Mutations in a minibinder against ADP-ribosylation/crystallin J1

The target was the bacterial protein ADP-ribosylation/crystallin J1.

Target sequence: MILYRPVGLAELRLIAEAGYRAFPPRLSHQPIFYPVLTEEYARKIARDWNTADETSGFAGWVTRFEVEDDFARRYPVQIAGGRSHEELWVPAEELEEFNRHLVGTIEITEVYCGPKFQGDIDPATRLPLGWLRSPPTKGS

Starting binder sequence: GRKVTEKEIDELAEIFKKQSRKYVKEGLKPGDIKDALFLFIRGILVKNKGVAKKDVFKTFIKIVERVKKNDPEIFDEWSKYRQ

Structure prediction before any mutation:
């Protein structure tokens, strides 16, 4: 199953530090992890919300990743924030197991910077300058 | 842990709707609204309804499904209010 997640700068950094193989643990007040089913939905959040959000560092990135189909079926699709806004609701205590069912690496497909964003983006990678990019897909 | 009744699910669905609209009015983003709603409802389920911690998420999903069935517009409000 192909899924997407919009992330801010702090979450993106933790993804990069994990070699693009895991999403970071949720904070104590974030009981649910929300991957989304469409790139368009992830783009809307990254572009319209993360760019204006101080806790996101005024920027949004769209991540794209694959989860094993049998594992993903544990989580029924939820519709949230609009009728076309489909997502999974993964309890935070299950995120470590969720990460073990990722197929390959987390890809960064889009970046959106708000007017308050500080820093430079490498147009070739869509990442902050000097960051290591997601490794090429090698298979499982 | 105690199982909630269908009447209690209806009651909790009304509480969910009222609290969702409050968070929308306060300007929370969709992800924060969902987290805040879960934490709010969890408090009621554990403290007031005696639901076991391991059953909270499943019970919360039942409440969400009841709201989607009866009042799906609540979820549309998350997008519209923020533009």
């Amino acid at each position: 199953m192909i899924l997407y997640r919009p992330v801010g700068l702090a979450e993106l950094r933790l993804i990069a530090e994990a070699g693009y193989r895991a999403f970071p643990p949720r904070l104590s007040h974030q009981p649910i992890f929300y991957p989304v089913l469409t790139e368009e939905y992830a783009r809307k959040i990254a572009r319209d919300w993360n760019t204006a959000d101080e806790t996101s560092g005024f920027a949004g990135w769209v991540t794209r990743f694959e989860v094993e189909d049998d594992f993903a079926r544990r989580y029924p699709v939820q519709i949230a924030g609009g009728r076309s806004h489909e997502e999974l609701w993964v309890p935070a205590e299950e995120l470590e197991e969720f990460n073990r069912h990722l197929v390959g690496t987390i890809e960064i497909t889009e970046v959106y910077c708000g007017p308050k964003f500080q820093g430079d983006i490498d147009p070739a990678t869509r990442l902050p300058l000097g960051w290591l990019r997601s490794p090429p897909t090698k298979g499982s | 842990g105690r199982k909630v009744t269908e009447k209690e699910i209806d009651e909790l669905a009304e509480i969910f709707k009222k609290q969702s609209r409050k968070y929308v009015k306060e300007g929370l983003k969709p992800g924060d609204i969902k987290d805040a709603l879960f934490l709010f409802i969890r408090g009621i389920l554990v403290k007031n309804k005696g639901v076991a911690k391991k059953d909270v998420f499943k019970t919360f999903i039942k409440i969400v499904e009841r709201v989607k069935k009866n009042d799906p517009e609540i979820f549309d409000e998350w997008s519209k209010y923020r533009q």

All structures and binding outcomes described here were computed, and none was measured.

The first design combined K29R with I61G and was predicted to grip the target less firmly than the starting binder, which served as the initial template. In a binder loop, Arg29 kept the lysine's salt bridge to target Asp53 but left target Trp49. In helix 3, Gly61 had no side chain to replace the isoleucine against target Trp89. The binder also shifted, and its helix 4 lost hydrogen bonds to the backbone of target Gly81.

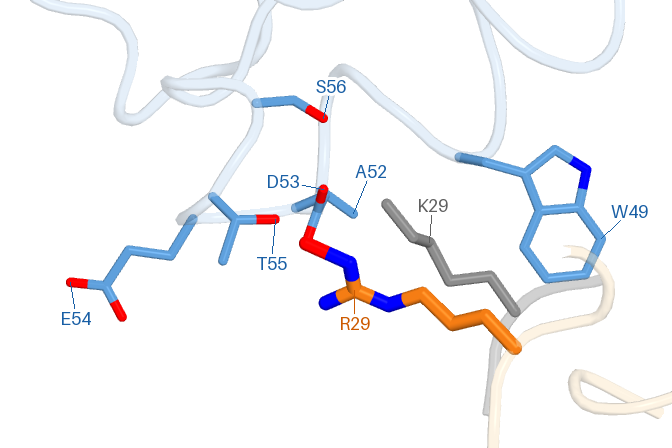
K29R is shown with the old side chain in gray, the new one in orange, and target residues including Trp49 and Asp53 in blue. In every panel, a dashed line is a polar contact in that particular model; the text follows the consensus of the predictions, so the two can differ.

Against the template, D35S with I61V was weaker in the prediction. Ser35, in binder helix 2, preserved the aspartate's contact with target Pro31 and its hydrogen bond to target Tyr34. The shorter Val61 no longer reached target Trp89 and only grazed target Gln78. Reduced cover of the tryptophan or the missing charge could have been responsible.

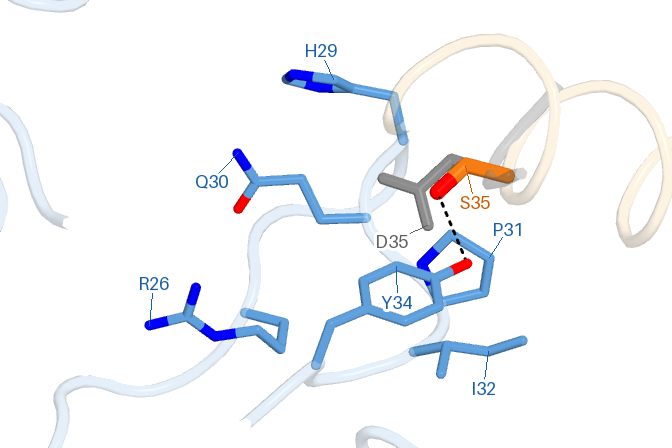
D35S is shown with target Pro31, Ile32 and Tyr34.

Incorporating F57R and F75G was expected to reduce affinity sharply. Binder Phe57 had rested on target Ile32, Trp89 and Pro91, while binder Phe75 had formed a hydrogen bond with target Gly81, backbone to backbone. The mutant could not be placed reliably on the target. A charge in a nonpolar patch and a helix loosened by glycine were both plausible causes.

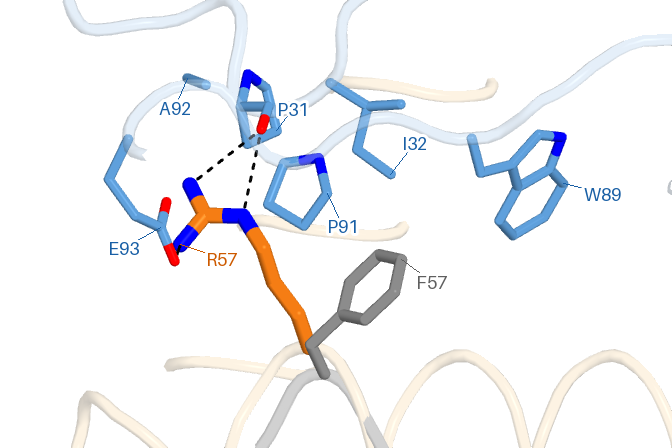
F57R is shown with target Ile32, Trp89 and Pro91.

The model estimated that K29R with G31R boosted binding. Binder Gly31, early in helix 2, had scarcely reached target Tyr34, whereas Arg31 lay against it, despite the like charge of target Arg5 nearby. Binder Arg29 stayed on target Trp49 but gave up the salt bridge to Asp53. The added packing may have outweighed these electrostatic costs, and the design became the template.

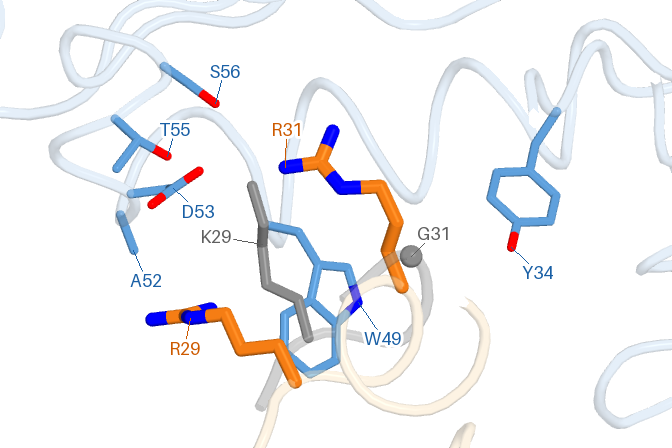
K29R and G31R are shown with target Tyr34, Trp49 and Asp53.

R31F with F60A yielded a binder predicted to hold the target less firmly than this template. Binder Phe31 kept the arginine's contact with target Tyr34 and added target Pro6 and Ile45. However, Ala60 in helix 3 lost the phenylalanine's contact with target Trp89, and binder Lys34 and Trp78 also left that ring. The new nonpolar contacts apparently did not compensate for uncovering the tryptophan.

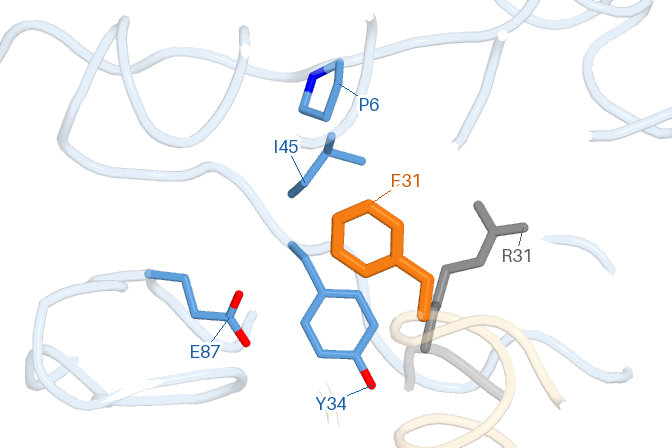
R31F is shown with target Pro6, Tyr34 and Ile45.

Relative to the template, K34R with D35N was computed to be weaker. Like the lysine, binder Arg34 lay against target Tyr34 and Trp89 and paired with Glu87, while binder Asn35 retained the aspartate's contacts. The visible losses lay elsewhere, as binder Arg31 left target Tyr34 and binder Trp78 left target Trp89. These conservative mutations may therefore have disturbed the surrounding fit.

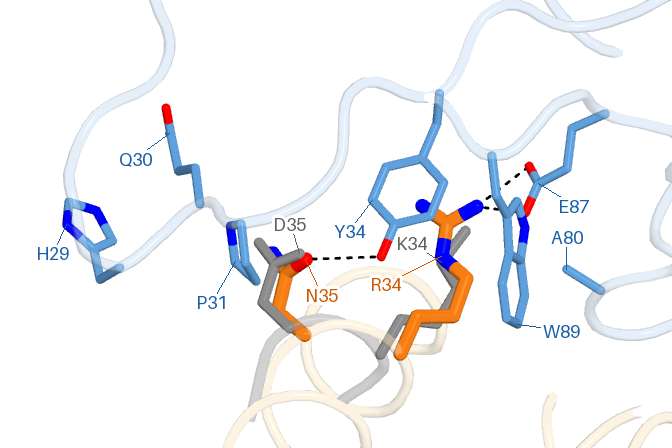
K34R and D35N are shown with target Pro31, Tyr34, Glu87 and Trp89.

Introducing K68Q and S79Y raised the predicted affinity. In binder helix 4, Ser79 had touched only target Gly81, but Tyr79 reached target Tyr41, Trp49 and His85 and hydrogen-bonded to Tyr41. A ring with a polar tip seemed well suited to these aromatic neighbors. Binder Gln68 kept the lysine's hydrogen bond to target Gln78 and also bonded to the backbone of target Ile79. Either mutation could have helped, and both were carried forward.

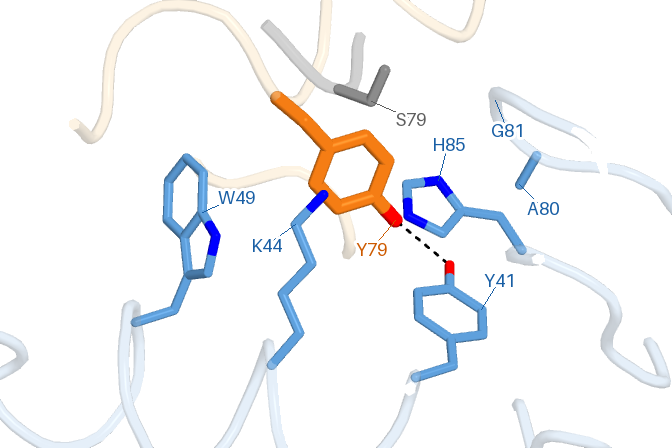
S79Y is shown with target Tyr41, Trp49 and His85.

By the model's estimate, I61N with Y79D diminished binding. Binder Ile61 had fitted against target Gln78 and Trp89, which the polar asparagine merely brushed. Binder Asp79 touched target Gly81 and hydrogen-bonded to His85, but lacked the tyrosine's contacts with target Tyr41 and Trp49. Both mutations removed nonpolar surface from beside aromatic rings, a likely source of the loss.

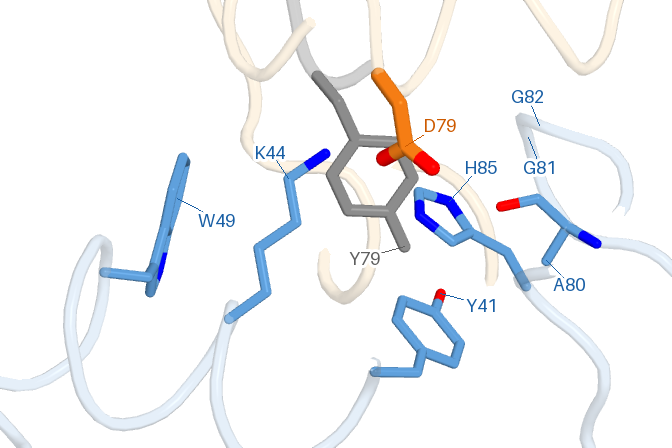
Y79D is shown with target Tyr41, Trp49, Gly81 and His85.

K34Y with E65D gave a binder whose modelled grip was far looser than the template's. The binder's new tyrosine lay against target Tyr34, Ala80 and Trp89 but could not reproduce the lysine's salt bridge to Glu87, which paired with binder Arg31 instead. In helix 3, the shorter Asp65 lost the glutamate's hydrogen bond to target Gln78, and elsewhere binder Tyr79 lost its packing against target Tyr41. The substitute contacts appeared to be a poor exchange.

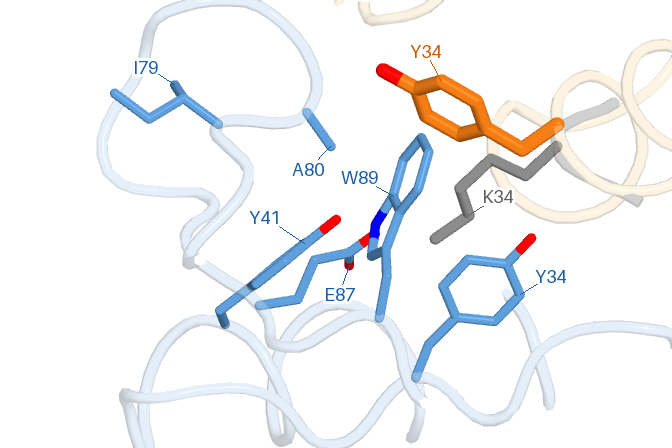
K34Y is shown with target Tyr34, Ala80, Glu87 and Trp89.

Compared with the template, R31H with F57M was predicted to be stronger. Binder Arg31, which in this template paired with target Asp53, gave way to a histidine that rested on target Tyr34 and hydrogen-bonded to Tyr41 and Glu87. A compact polar ring could plausibly satisfy both kinds of partner. Binder Met57 covered target Ile32, Trp89 and Pro91 as phenylalanine had, and binder Arg29 gained hydrogen bonds to target Asn50 and Ser56, although some contacts elsewhere lapsed. Both mutations entered the template, their separate contributions unresolved.

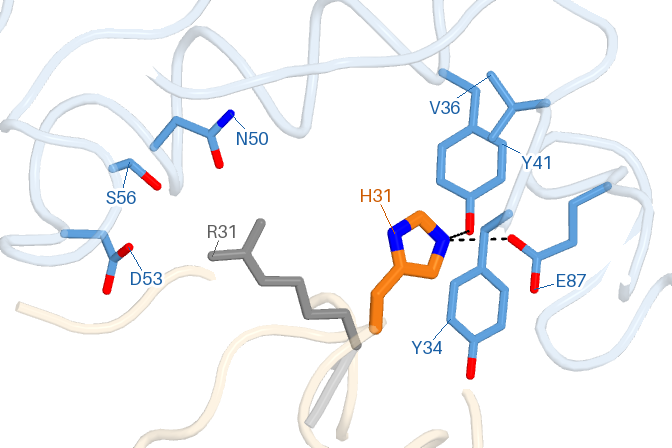
R31H is shown with target Tyr34, Tyr41, Asp53 and Glu87.

Incorporating F38Y and I61L lowered the computed affinity. Tyr38, in binder helix 2, stayed on target Pro31 and Ile32 but brought a hydroxyl toward that nonpolar surface. Binder Leu61 kept target Trp89 while losing Gln78, and binder Phe75 left target Gly81. Either the added polarity or the altered branching could have spoiled a close fit.

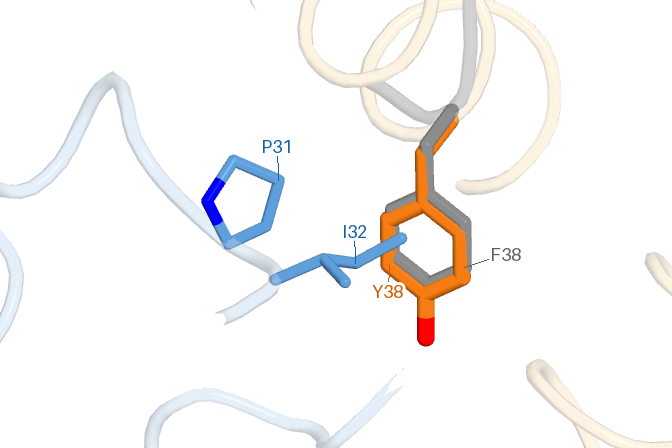
F38Y is shown with target Pro31 and Ile32.

The model indicated that L39H with R42I greatly diminished binding. In binder helix 2, His39 met target His29 and Pro31 as leucine had, and Ile42 settled against target Pro31, which the arginine had only skimmed. Elsewhere binder Asp35 gained a salt bridge to target Arg26 but lost its backbone hydrogen bond to target Tyr34, and binder Lys34 lost its bond to target Tyr41. These mixed changes did not explain so large a decline.

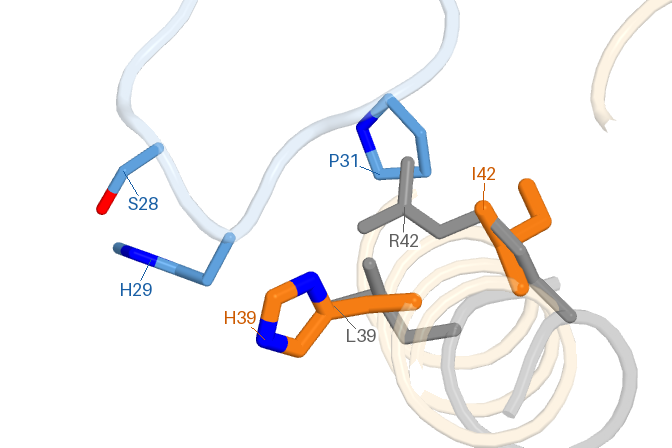
L39H and R42I are shown with target Ser28, His29 and Pro31.

P30V with Y81V yielded a binder expected to grip about as firmly as the template. Val30, at the start of binder helix 2, kept the proline's contact with target Trp49 but not with Ile45. Val81, in the binder's terminal loop, lost the tyrosine's contact with target Asp48, and binder His31 no longer bonded to target Tyr41. These interactions seemed dispensable in this setting, and the template was left unchanged.

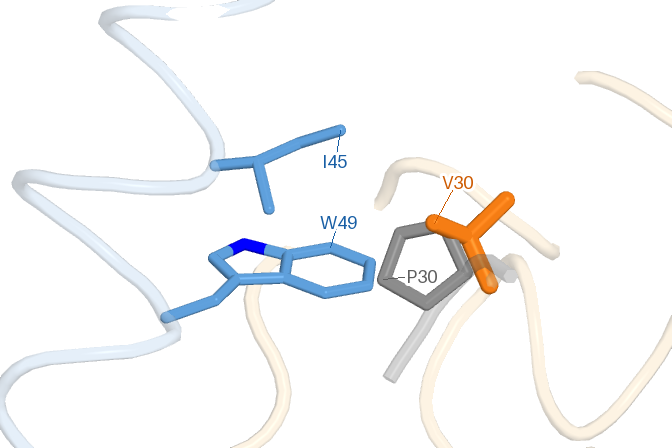
P30V is shown with target Ile45 and Trp49.

Set against the template, F38L with F60Y was modelled as weaker. Binder Leu38 still met target Pro31 and Ile32, and binder Tyr60 still met target Trp89. Nearby, however, binder Met57 lost target Pro91, binder Ile61 lost target Gln78, and binder Asp35 lost its backbone hydrogen bond to target Tyr34. The changed shapes may have displaced their neighbors.

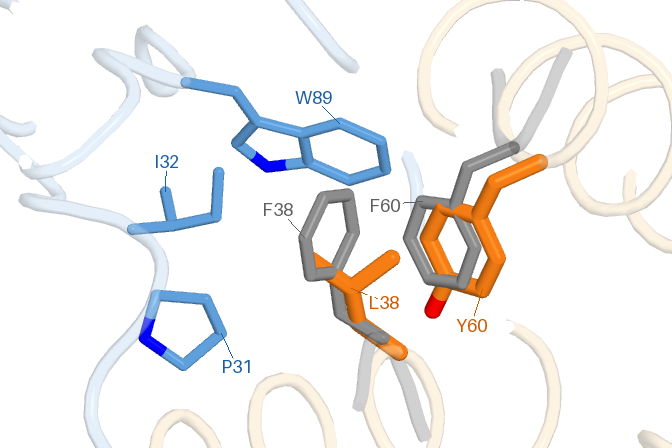
F38L and F60Y are shown with target Pro31, Ile32 and Trp89.

Introducing M57F and Y79T was predicted to reduce affinity severely. The restored binder Phe57 had the same partners as the methionine. Binder Thr79 touched target His85 and hydrogen-bonded to the backbone of Gly81, but fell short of target Tyr41 and Ile45, and binder His31 also lost its bond to Tyr41. The contacts suggested that the missing tyrosine ring mattered, although neither mutation was tested alone.

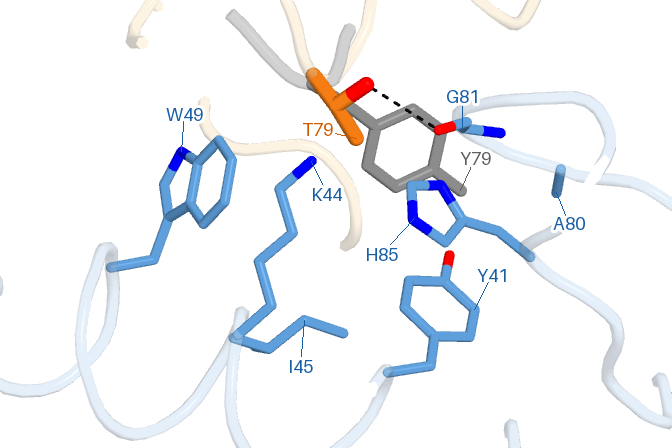
Y79T is shown with target Tyr41, Ile45, Gly81 and His85.

The model estimated that F38R with F75S weakened binding by a wide margin. Binder Phe38 had covered target Pro31 and Ile32, and binder Phe75 had lain over target Ala80 and Gly81. No dependable arrangement of the complex emerged, so the new contacts were unknown. Charged and small polar side chains were presumably poor substitutes for rings on these uncharged loop surfaces.

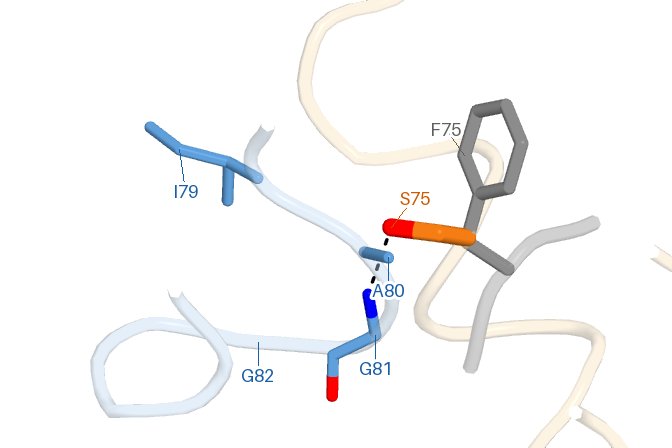
F75S is shown with target Ile79, Ala80 and Gly81.

P30R with Y81Q produced a binder with a looser predicted grip than the template. Neither new side chain found a lasting partner, whereas the proline had met target Ile45 and Trp49 and the tyrosine target Asp48. The adjacent binder Arg29 also lost its hydrogen bonds to target Asn50 and Ser56. Since valines had been tolerated at both positions, the result hinted at a preference for a compact nonpolar residue beside target Trp49.

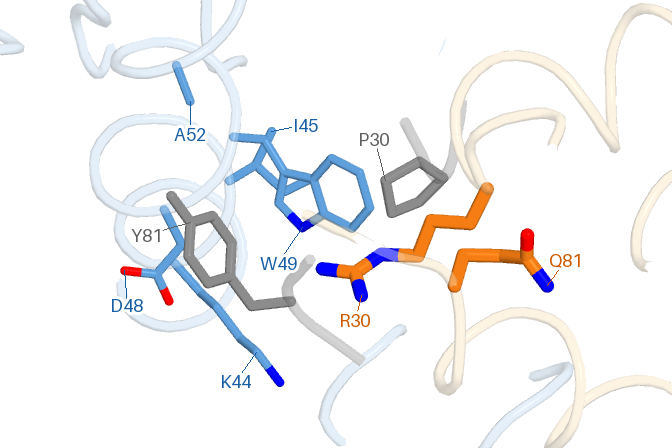
P30R and Y81Q are shown with target Ile45, Asp48 and Trp49.

Beside the template, F38M with F60V was weaker in the calculation. Binder Met38 retained the phenylalanine's contacts with target Pro31 and Ile32 and also reached Trp89, while the smaller binder Val60 nearly lost touch with that tryptophan. A flexible chain and a short branched one apparently could not replace the broad faces of the phenylalanines.

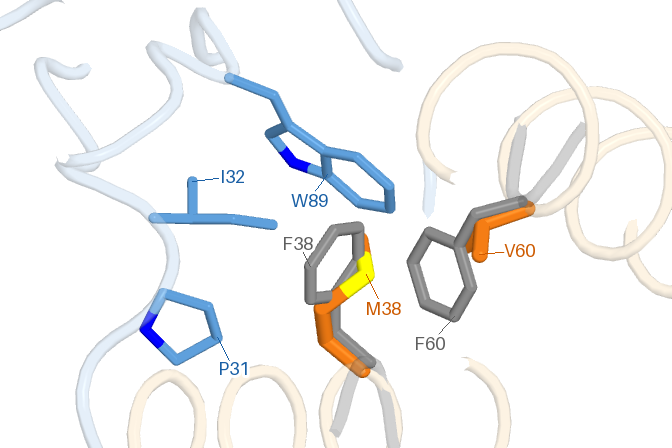
F38M and F60V are shown with target Pro31, Ile32 and Trp89.

Incorporating R29K and D35Y cut the expected affinity steeply. Binder Lys29 kept most of the arginine's contacts but not its hydrogen bond to target Asn50. Binder Tyr35 spread over target Gln30, Pro31, Ile32 and Tyr34, yet lacked the aspartate's hydrogen bonds to Tyr34, and binder His31 lost its bonds to target Tyr41 and Glu87. Disruption of this polar network probably outweighed the extra packing.

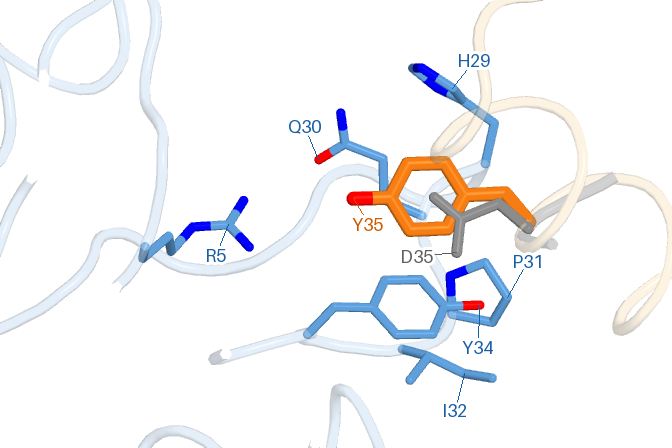
D35Y is shown with target Gln30, Pro31, Ile32 and Tyr34.

The best design overall was thus the template established by R31H and F57M. It differed from the starting binder by K29R, G31H, F57M, K68Q and S79Y, and was predicted to bind far better, with a confidently modelled interface.

Final binder sequence: GRKVTEKEIDELAEIFKKQSRKYVKEGLRPHDIKDALFLFIRGILVKNKGVAKKDVMKTFIKIVERVQKNDPEIFDEWYKYRQ

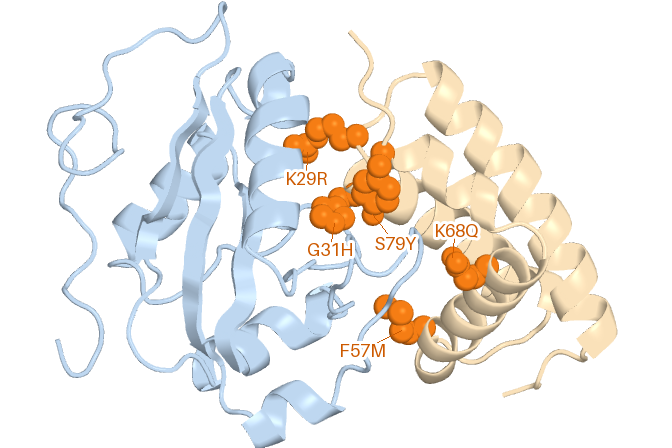
The whole final complex is shown with the target in pale blue, the binder in pale orange, and side chains that differ from the start as orange spheres.

Because mutations came in pairs, the preferences of single positions remained inferences. The predictions favored close nonpolar cover of target Pro31, Ile32, Trp89 and Pro91, supplied by binder Phe38, Leu39, Phe60, Ile61 and Val64, with methionine or phenylalanine at position 57. Beside this patch they favored a polar network around target Tyr34, Tyr41 and Glu87, built from a hydrogen-bonding histidine at binder position 31, lysine at 34 and aspartate at 35. In helix 4 they favored rings, with Phe75 over target Ala80 and Gly81 and Tyr79 against target Tyr41 and His85. Near target Trp49 and Asp53, the preferred binder carried a positively charged Arg29 followed by a compact proline or valine.

The predictions disfavored designs that shortened the side chains around target Trp89, brought charge or polarity into the nonpolar patch, put bulky rings at binder positions 34 or 35, or replaced binder Tyr79 with a small residue. Even designs with conservative mutations at binder positions 34, 35, 38, 60 and 61 lost predicted affinity, suggesting that this target required a close match of shape as well as chemistry.